# Editing an antibody Fv against the N-acetyltransferase YjaB

Target, bacterial YjaB (residues unprefixed): MIQKVNKTEYPELISVWESSVKATHDFLKPEDFIFYKELIPNFFDNVSLYCIKNDQQQIIGFVGTHDESLEMLFVTADQIGKGIGKRLLLYAINELKISKVDVNKENQTATSFYKHFGFEVKSTSDLDGCGKPYPILHLELTKKPLN

Starting Fv (heavy chain H:, light chain L:, each numbered sequentially): VH: EVQLVESGGGLIQPGGSLRLSCVVSGFLSKNQMLSWIRQAPGKGLEWVSVIGPFNFKLYADSVKGRFTISRDSSQNTLYLQMNSLRAEDTAVYYCARGPNKGGAWGQGTLVTVSS VL: DIQMTQSPSPLSASVGDRVTITCQASQDIYSNLNWYQQKPGKAPKLLIHDASTLQAGVPSRFSGSGSGTDFTFTISSLQPEDIATYYCQQSLSLTITFGGGTKVEIK

This is the structural model for those sequences.
């Protein structure tokens, strides 16, 4: 069900990212949305990418990991709240062995989601990794979620 | 308060190689974006390369294939390996944080490529 | 690449003058423009980010305005310590680009 992403599917990942971010990141300025849309494909070859597809074989959510860190977790807007994010996160924790995630401080829904699954805030940064004024919470898994 | 200190510049003949270093004070996250920017004597500023999250790397067309950016987060150090140097590579080389919201630049290291 | 065209190229002015430097981008960069001051032998210093936001500690005689493709940097009353070369830089793209620079000199 959860499966590895092929390079030919990268454009579809960008579409999933765009759908998800438009629904969940209303704090993001339009120009920064454009910047990050151009940035994210540069990451795909350097992270481990896994996805969930619907019955029409369309990607509805994906996760990207690097070492012990969850770097990407995105679900199409119409699939948010239907357990897709939970399935991807648990796969990343249990199979890909991640224990760290960074989340935008202003994305309170995502912050609550990670805390629900046993992550705690360990530190903060006033700027994101690109130096833009989007504060980041640095979370670490301290309580493995109940299975 | 981030400080950046470049080193490794010098005089080299065309076709030679040099490796520049930039030591970043404080914590150097593997996800921080870091750039090399150069300035030929009496000329303007020219972006050279950036390294970003997951070690993705981009290069200016003028240096692509000859220069390699890298970092060692355990030593808080950014590198620029410069091969097949040409006279037009003569410049002061700066390291800087980010591609944007810059504010932390090193003082620069001079590379002179001359026969 | 996003090209940045800066003018005037050299500029001579007297102490107390209003100095205006313009910068034009080859495409819409919204407000993703920075202004730098570089004194001889020194690294560039960021004065203004996001077109109009002054960095902490930068004197209020410096200002920036504009959005889209046309941007203006202004020194309201030129001081002797403002003799420098000024650069605009777009920050929209990962492949950042700079204007050609404007050397400001005292008459």
């Amino acid at each position: 069900m959860i499966q590895k992403v092929n390079k030919t599917e990268y454009p579809e990942l960008i579409s999933v990212w765009e759908s998800s971010v438009k629904a969940t990141h209303d704090f993001l300025k339009p120009e920064d949305f454009i910047f990050y849309k151009e940035l994210i494909p540069n990451f795909f070859d350097n992270v481990s990418l896994y996805c969930i597809k619907n019955d029409q074989q369309q990607i509805i959510g994906f996760v990207g990991t690097h070492d012990e860190s969850l770097e990407m977790l995105f679900v199409t807007a119409d699939q948010i709240g239907k357990g897709i994010g939970k399935r991807l996160l648990l796969y990343a924790i249990n199979e890909l062995k991640i224990s760290k995630v960074d989340v935008n401080k202003e994305n309170q829904t995502a912050t609550s989601f990670y805390k629900h699954f046993g992550f705690e805030v360990k530190s903060t940064s006033d700027l994101d990794g690109c130096g833009k004024p989007y504060p980041i919470l640095h979370l670490e898994l301290t309580k493995k979620p109940l299975n | 308060e981030v400080q950046l200190v470049e080193s490794g510049g010098g005089l080299i003949q065309p076709g030679g190689s040099l490796r520049l270093s930039c030591v970043v004070s404080g914590f150097l996250s593997k996800n921080q974006m870091l750039s090399w920017i150069r300035q030929a004597p009496g000329k303007g500023l020219e972006w050279v390369s950036v390294i970003g999250p997951f070690n993705f790397k981009l290069y200016a067309d003028s240096v692509k294939g000859r220069f390699t950016i890298s970092r060692d987060s355990s030593q808080n150090t950014l590198y620029l390996q410069m091969n097949s140097l040409r006279a037009e590579d003569t410049a002061v080389y700066y390291c800087a944080r980010g591609p944007n919201k810059g504010g932390a630049w090193g003082q620069g290291t001079l590379v002179t490529v001359s026969s | 690449d996003i090209q940045m065209t800066q003018s005037p190229s050299p500029l001579s002015a007297s102490v107390g003058d209003r100095v205006t430097i313009t910068c034009q981008a080859s495409q819409d960069i919204y407000s993703n423009l920075n202004w730098y001051q570089q004194k001889p032998g020194k690294a560039p210093k960021l004065l203004i980010h996001d077109a109009s936001t002054l960095q902490a500690g930068v004197p209020s005689r410096f200002s920036g305005s504009g959005s889209g493709t046309d941007f203006t940097f202004t020194i309201s009353s030129l001081q002797p310590e403002d003799i420098a070369t000024y650069y605009c830089q777009q920050s929209l793209s990962l492949t950042i680009t700079f204007g050609g620079g404007t050397k400001v000199e005292i008459k």

All structures and binding effects here were computed, and only experiments could confirm them.

1. The first step, F to Y at position H:56 with L to F at position L:94, was predicted to destabilize the complex. In CDR-H2, H:Y56 kept the target's helical N42 and F43 but lost L39. In CDR-L3, L:F94 held F35 and L39 and also reached C130. Neither edit could be blamed alone, and the starting sequence remained the working design.

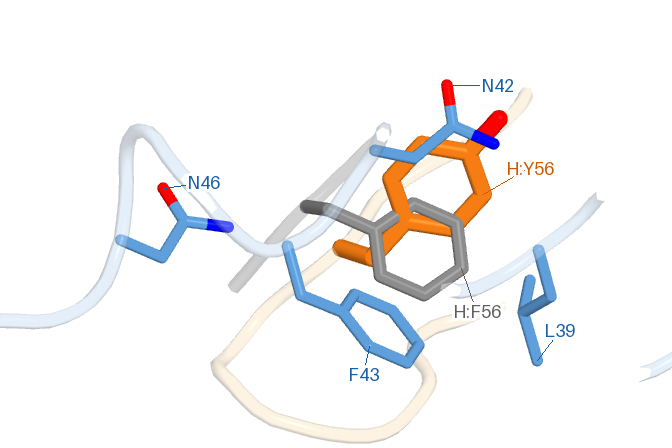
F to Y at position H:56 beside L39, N42, F43 and N46, with the old side chain gray, the new one orange and target residues blue. Only one of the repeated predictions is pictured each time, with dashes for its possible hydrogen bonds; a bond that most other predictions lack is treated as absent in the text.

2. Changing G to I at position H:52 was predicted to stabilize the complex greatly. Glycine had made no lasting contact, whereas isoleucine lay against L39, F43 and the loop residue C130, probably filling a hydrophobic gap. The pose shifted, and H:M33 gained a backbone hydrogen bond with G129 and contact with G131. This edit entered the working design.

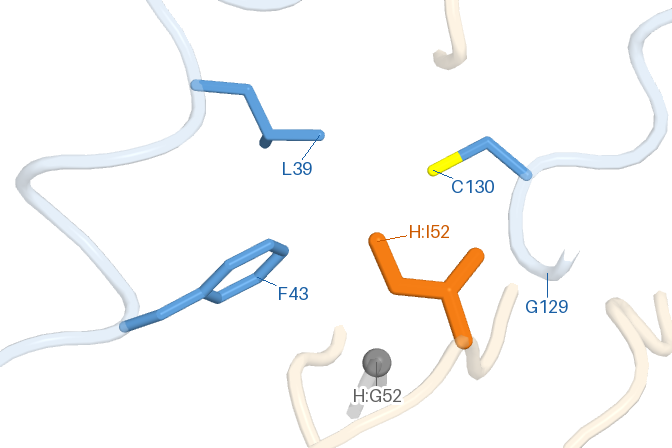
G to I at position H:52, with L39, F43, G129 and C130.

3. Predicted stability fell with I to F at position H:52 and Y to N at position L:30. H:F52 retained only L39, suggesting that a flat ring fitted the gap less well than isoleucine. In CDR-L1, the smaller L:N30 only grazed E31, where tyrosine had rested. Both edits were dropped.

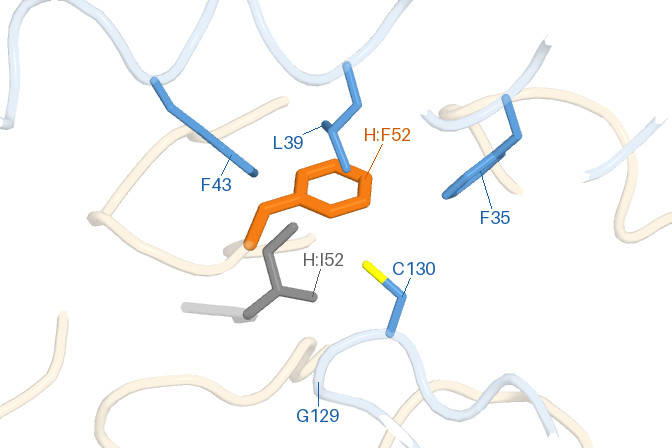
I to F at position H:52, with F35, L39, F43 and C130.

4. Together, I to L at position H:52, R to Y at H:97, K to Q at H:101 and S to A at L:93 were predicted to destabilize the complex. Like phenylalanine, leucine lost F43 and C130, so shape seemed to matter beyond hydrophobicity. The other edited positions had little or no target contact, though they could have contributed. The working design stood.

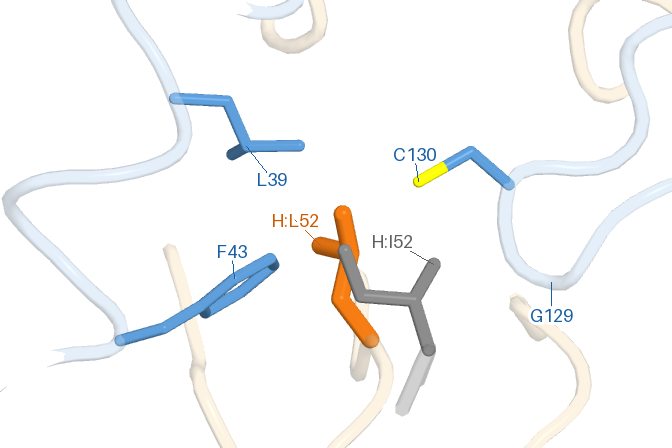
I to L at position H:52, with L39, F43, G129 and C130.

5. A large destabilization was predicted for Q to E at position H:32, F to V at H:56, G to E at H:102 and D to Y at L:50. The shorter H:V56 no longer reached L39, and neither glutamate found a steady partner. L:Y50 lay against K29 and hydrogen-bonded to E31, but gave up aspartate's salt bridge to K29. The pose also moved, and none of these edits was kept.

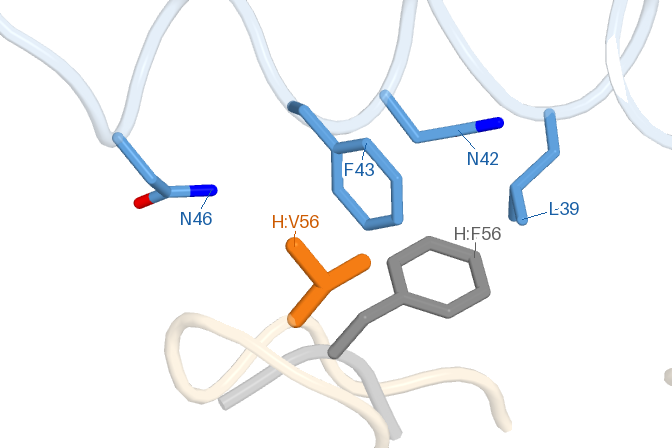
F to V at position H:56, with L39, N42, F43 and N46.

6. This step combined S to T at position H:29, P to Y at H:53, F to A at H:54 and N to M at H:100, and was predicted to destabilize the complex. H:Y53 added F43 and C130, but H:A54 lost F43, V47, E71 and a backbone hydrogen bond to N46. H:M100 lay along G131, K132 and P133 without asparagine's hydrogen bond to G131, while H:T29 made no steady contact. The losses apparently outweighed the gains, and the set was discarded.

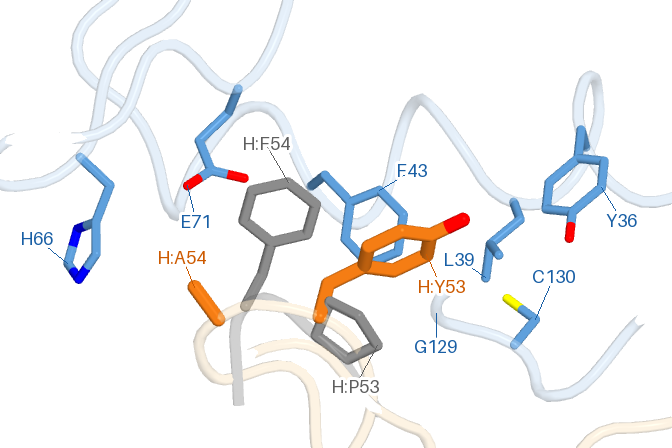
P to Y at position H:53 and F to A at H:54, with F43, H66, E71 and C130.

7. Pairing K to R at position H:30 with F to Y at position H:56 was predicted to stabilize the complex. H:Y56 retained N42, F43 and, unlike in step 1, L39, while L:N32 gained a hydrogen bond to K29. H:R30 sat near the similarly charged K100, so the contacts did not clearly explain the gain. Both edits were carried forward.

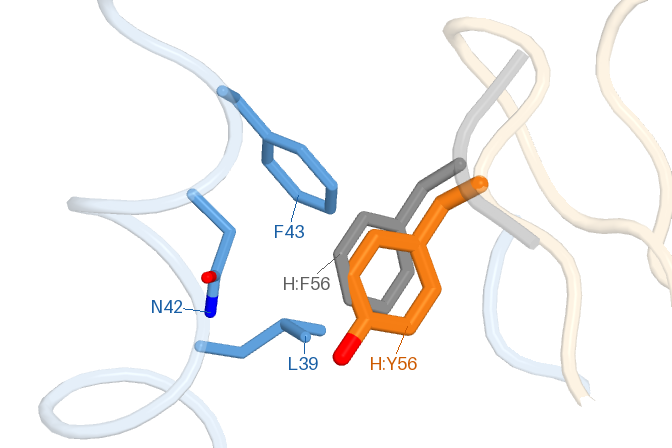
F to Y at position H:56, with L39, N42 and F43.

8. The edits I to D at position H:52 and Y to R at position L:30 were predicted to destabilize the complex severely. No reliable binding arrangement emerged, leaving the new contacts unknown. Placing a charge where isoleucine had met F43 and C130 was plausibly costly, as was removing the tyrosine from E31. Neither edit was retained.

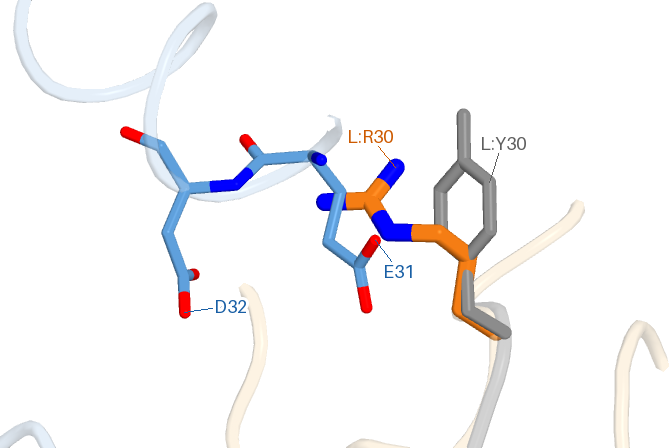
Y to R at position L:30 near E31 and D32, overlaid on the working design's pose.

9. On its own, S to D at position L:31 lowered the predicted stability. Serine had only brushed K29, and aspartate formed a salt bridge with it. However, L:D50 lost its own bridge to K29, L:N32 lost its hydrogen bond there, and the new charge lay near E31. The edit appeared to compete for an occupied partner while adding repulsion, and it was set aside.

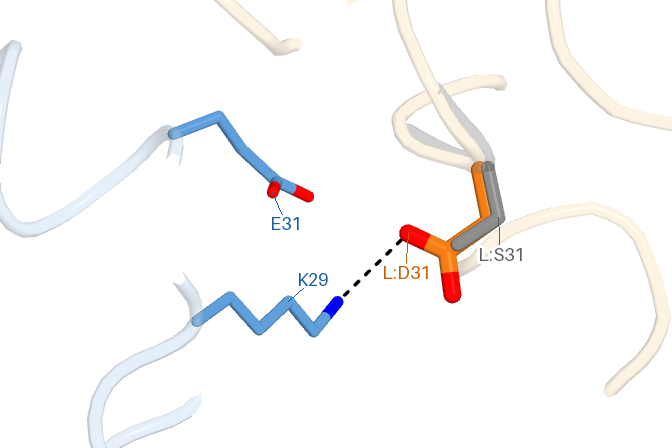
S to D at position L:31, with K29 and E31.

10. Changing N to Q at both positions H:100 and L:32 was predicted to destabilize the complex. In CDR-H3, H:Q100 lost contact with L127 and the hydrogen bond to the G131 backbone. L:Q32 switched its hydrogen bonds from K29 and E31 to the target's D32 and K132. The amide chemistry was unchanged, so extra length probably disturbed one or both sites. The asparagines stayed.

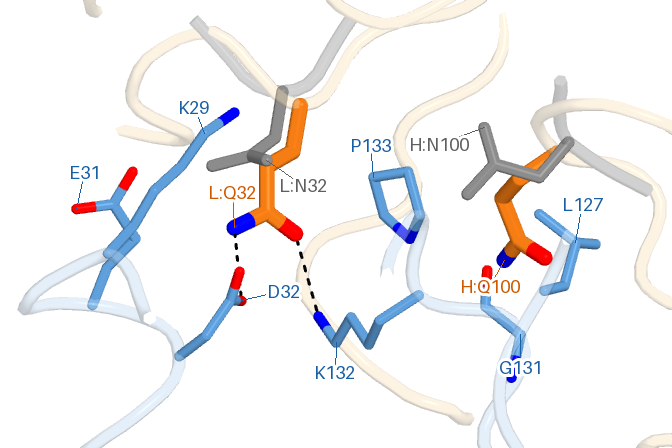
N to Q at positions H:100 and L:32, with K29, E31, D32, L127, G131 and K132.

11. With R to D at position H:30, N to S at H:31, G to W at H:98 and Y to D at L:30, predicted stability dropped sharply. The pose was too uncertain to interpret. Tryptophan may have crowded the space near L127, and L:D30 may have repelled E31. The working design was unchanged.

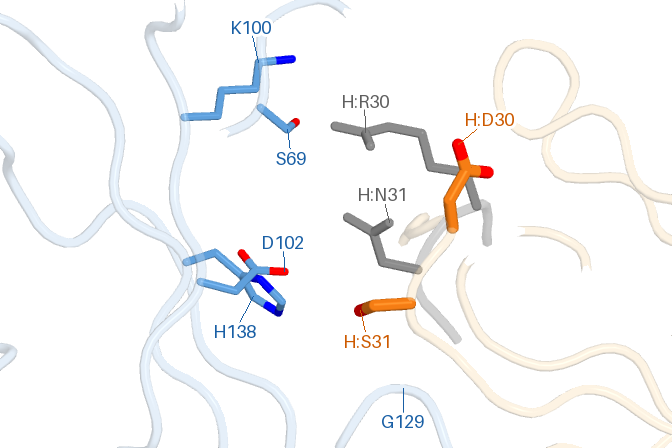
R to D at position H:30 and N to S at H:31 near K100, D102 and G129, overlaid on the working design's pose.

12. The combination of L to I at position H:28, R to Y at H:30, P to K at H:53 and F to L at H:54 was predicted to stabilize the complex. Proline had touched G129, whereas H:K53 lay against F43 and C130, presumably through its hydrocarbon stem. H:L54 kept F43, V47 and E71, added H66 and made a backbone hydrogen bond to N46. H:Y30 removed the positive charge beside K100, and H:I28 skimmed S123, S125 and H138. All four joined the working design, with their separate contributions unresolved.

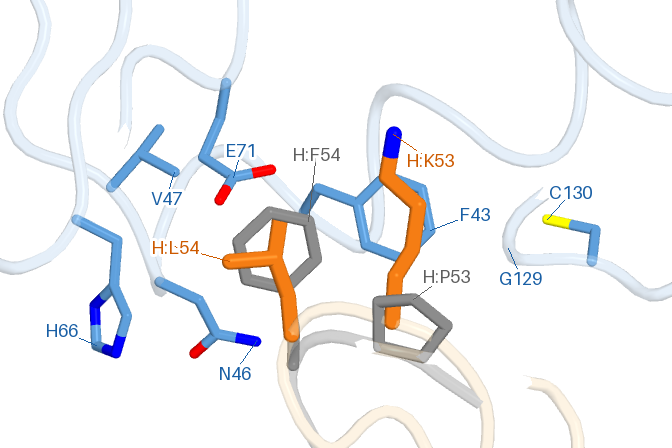
F to L at position H:54 and P to K at H:53, with F43, N46, V47, H66, E71 and C130.

13. Destabilization was predicted for K to R at position H:53, L to F at H:54, R to L at H:97 and G to S at H:98. H:R53 gained a salt bridge with E71 but left F43 and C130, and H:F54 lost H66 and the hydrogen bond to N46. H:L97 gave up arginine's salt bridge with D126 and its contact with L127, which H:S98 still only grazed. The new ion pair apparently did not repay these losses, so the edits were dropped.

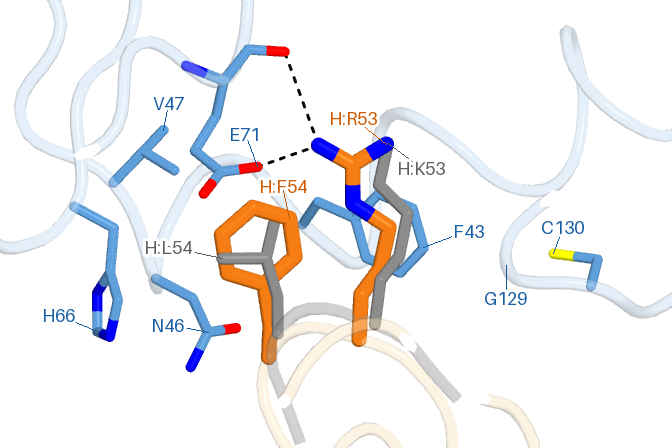
L to F at position H:54 and K to R at H:53, with F43, N46, H66, E71 and C130.

14. Introducing I to V at position H:52, L to I at H:54, Y to F at H:56 and G to K at H:102 was predicted to destabilize the complex. The smaller H:V52 kept C130 but lost L39 and F43, while H:I54 and H:F56 preserved most earlier contacts. H:K102 formed a salt bridge with D126, yet H:N100 lost its hydrogen bond to G131. Poorer filling at H:52 was a plausible cause, and the working design stood.

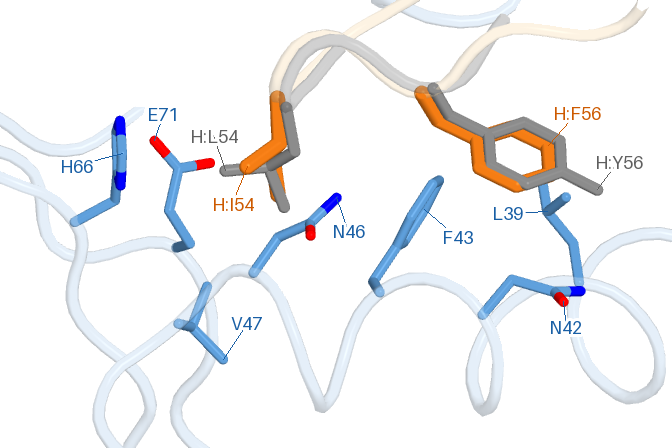
L to I at position H:54 and Y to F at H:56, with L39, N42, F43, V47 and E71.

The best design came from step 12 and was predicted to form a far more stable complex than the starting Fv. It carried H:I28, H:Y30, H:I52, H:K53, H:L54 and H:Y56.

Final sequence: VH: EVQLVESGGGLIQPGGSLRLSCVVSGFISYNQMLSWIRQAPGKGLEWVSVIIKLNYKLYADSVKGRFTISRDSSQNTLYLQMNSLRAEDTAVYYCARGPNKGGAWGQGTLVTVSS VL: DIQMTQSPSPLSASVGDRVTITCQASQDIYSNLNWYQQKPGKAPKLLIHDASTLQAGVPSRFSGSGSGTDFTFTISSLQPEDIATYYCQQSLSLTITFGGGTKVEIK

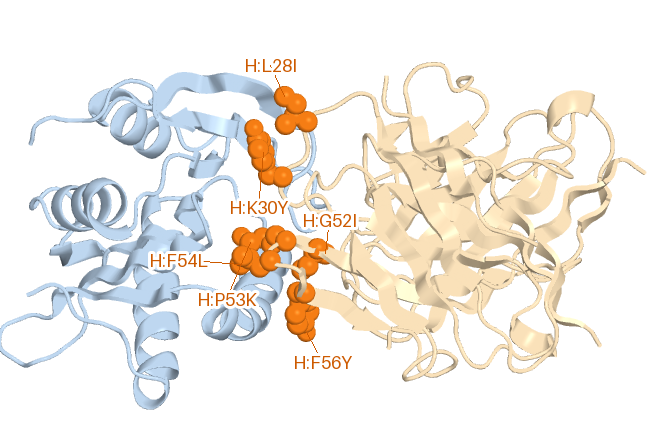
The final complex, with YjaB pale blue, the Fv pale orange and side chains that differ from the start as orange spheres.

Against YjaB, the predictions favored a CDR-H2 fitted closely to the hydrophobic surface around L39, F43 and C130. Isoleucine at H:52 had the clearest support, as the only gain isolated by a single edit. Alongside it, they favored a long side chain reaching F43 and C130 at H:53, leucine at H:54 and an aromatic ring at H:56. H:M33, L:Y30 and L:L94 supplied further packing. Polar contacts completed the modelled interface: salt bridges from H:R97 to D126 and L:D50 to K29, and hydrogen bonds from the short amides H:N100 and L:N32.

The predictions disfavored an extra acid at L:31, as well as combinations that replaced H:I52 or L:Y30, cut H:54 to alanine or H:56 to valine, or lengthened those amides. New salt bridges did not improve predicted stability when established contacts were lost along the way.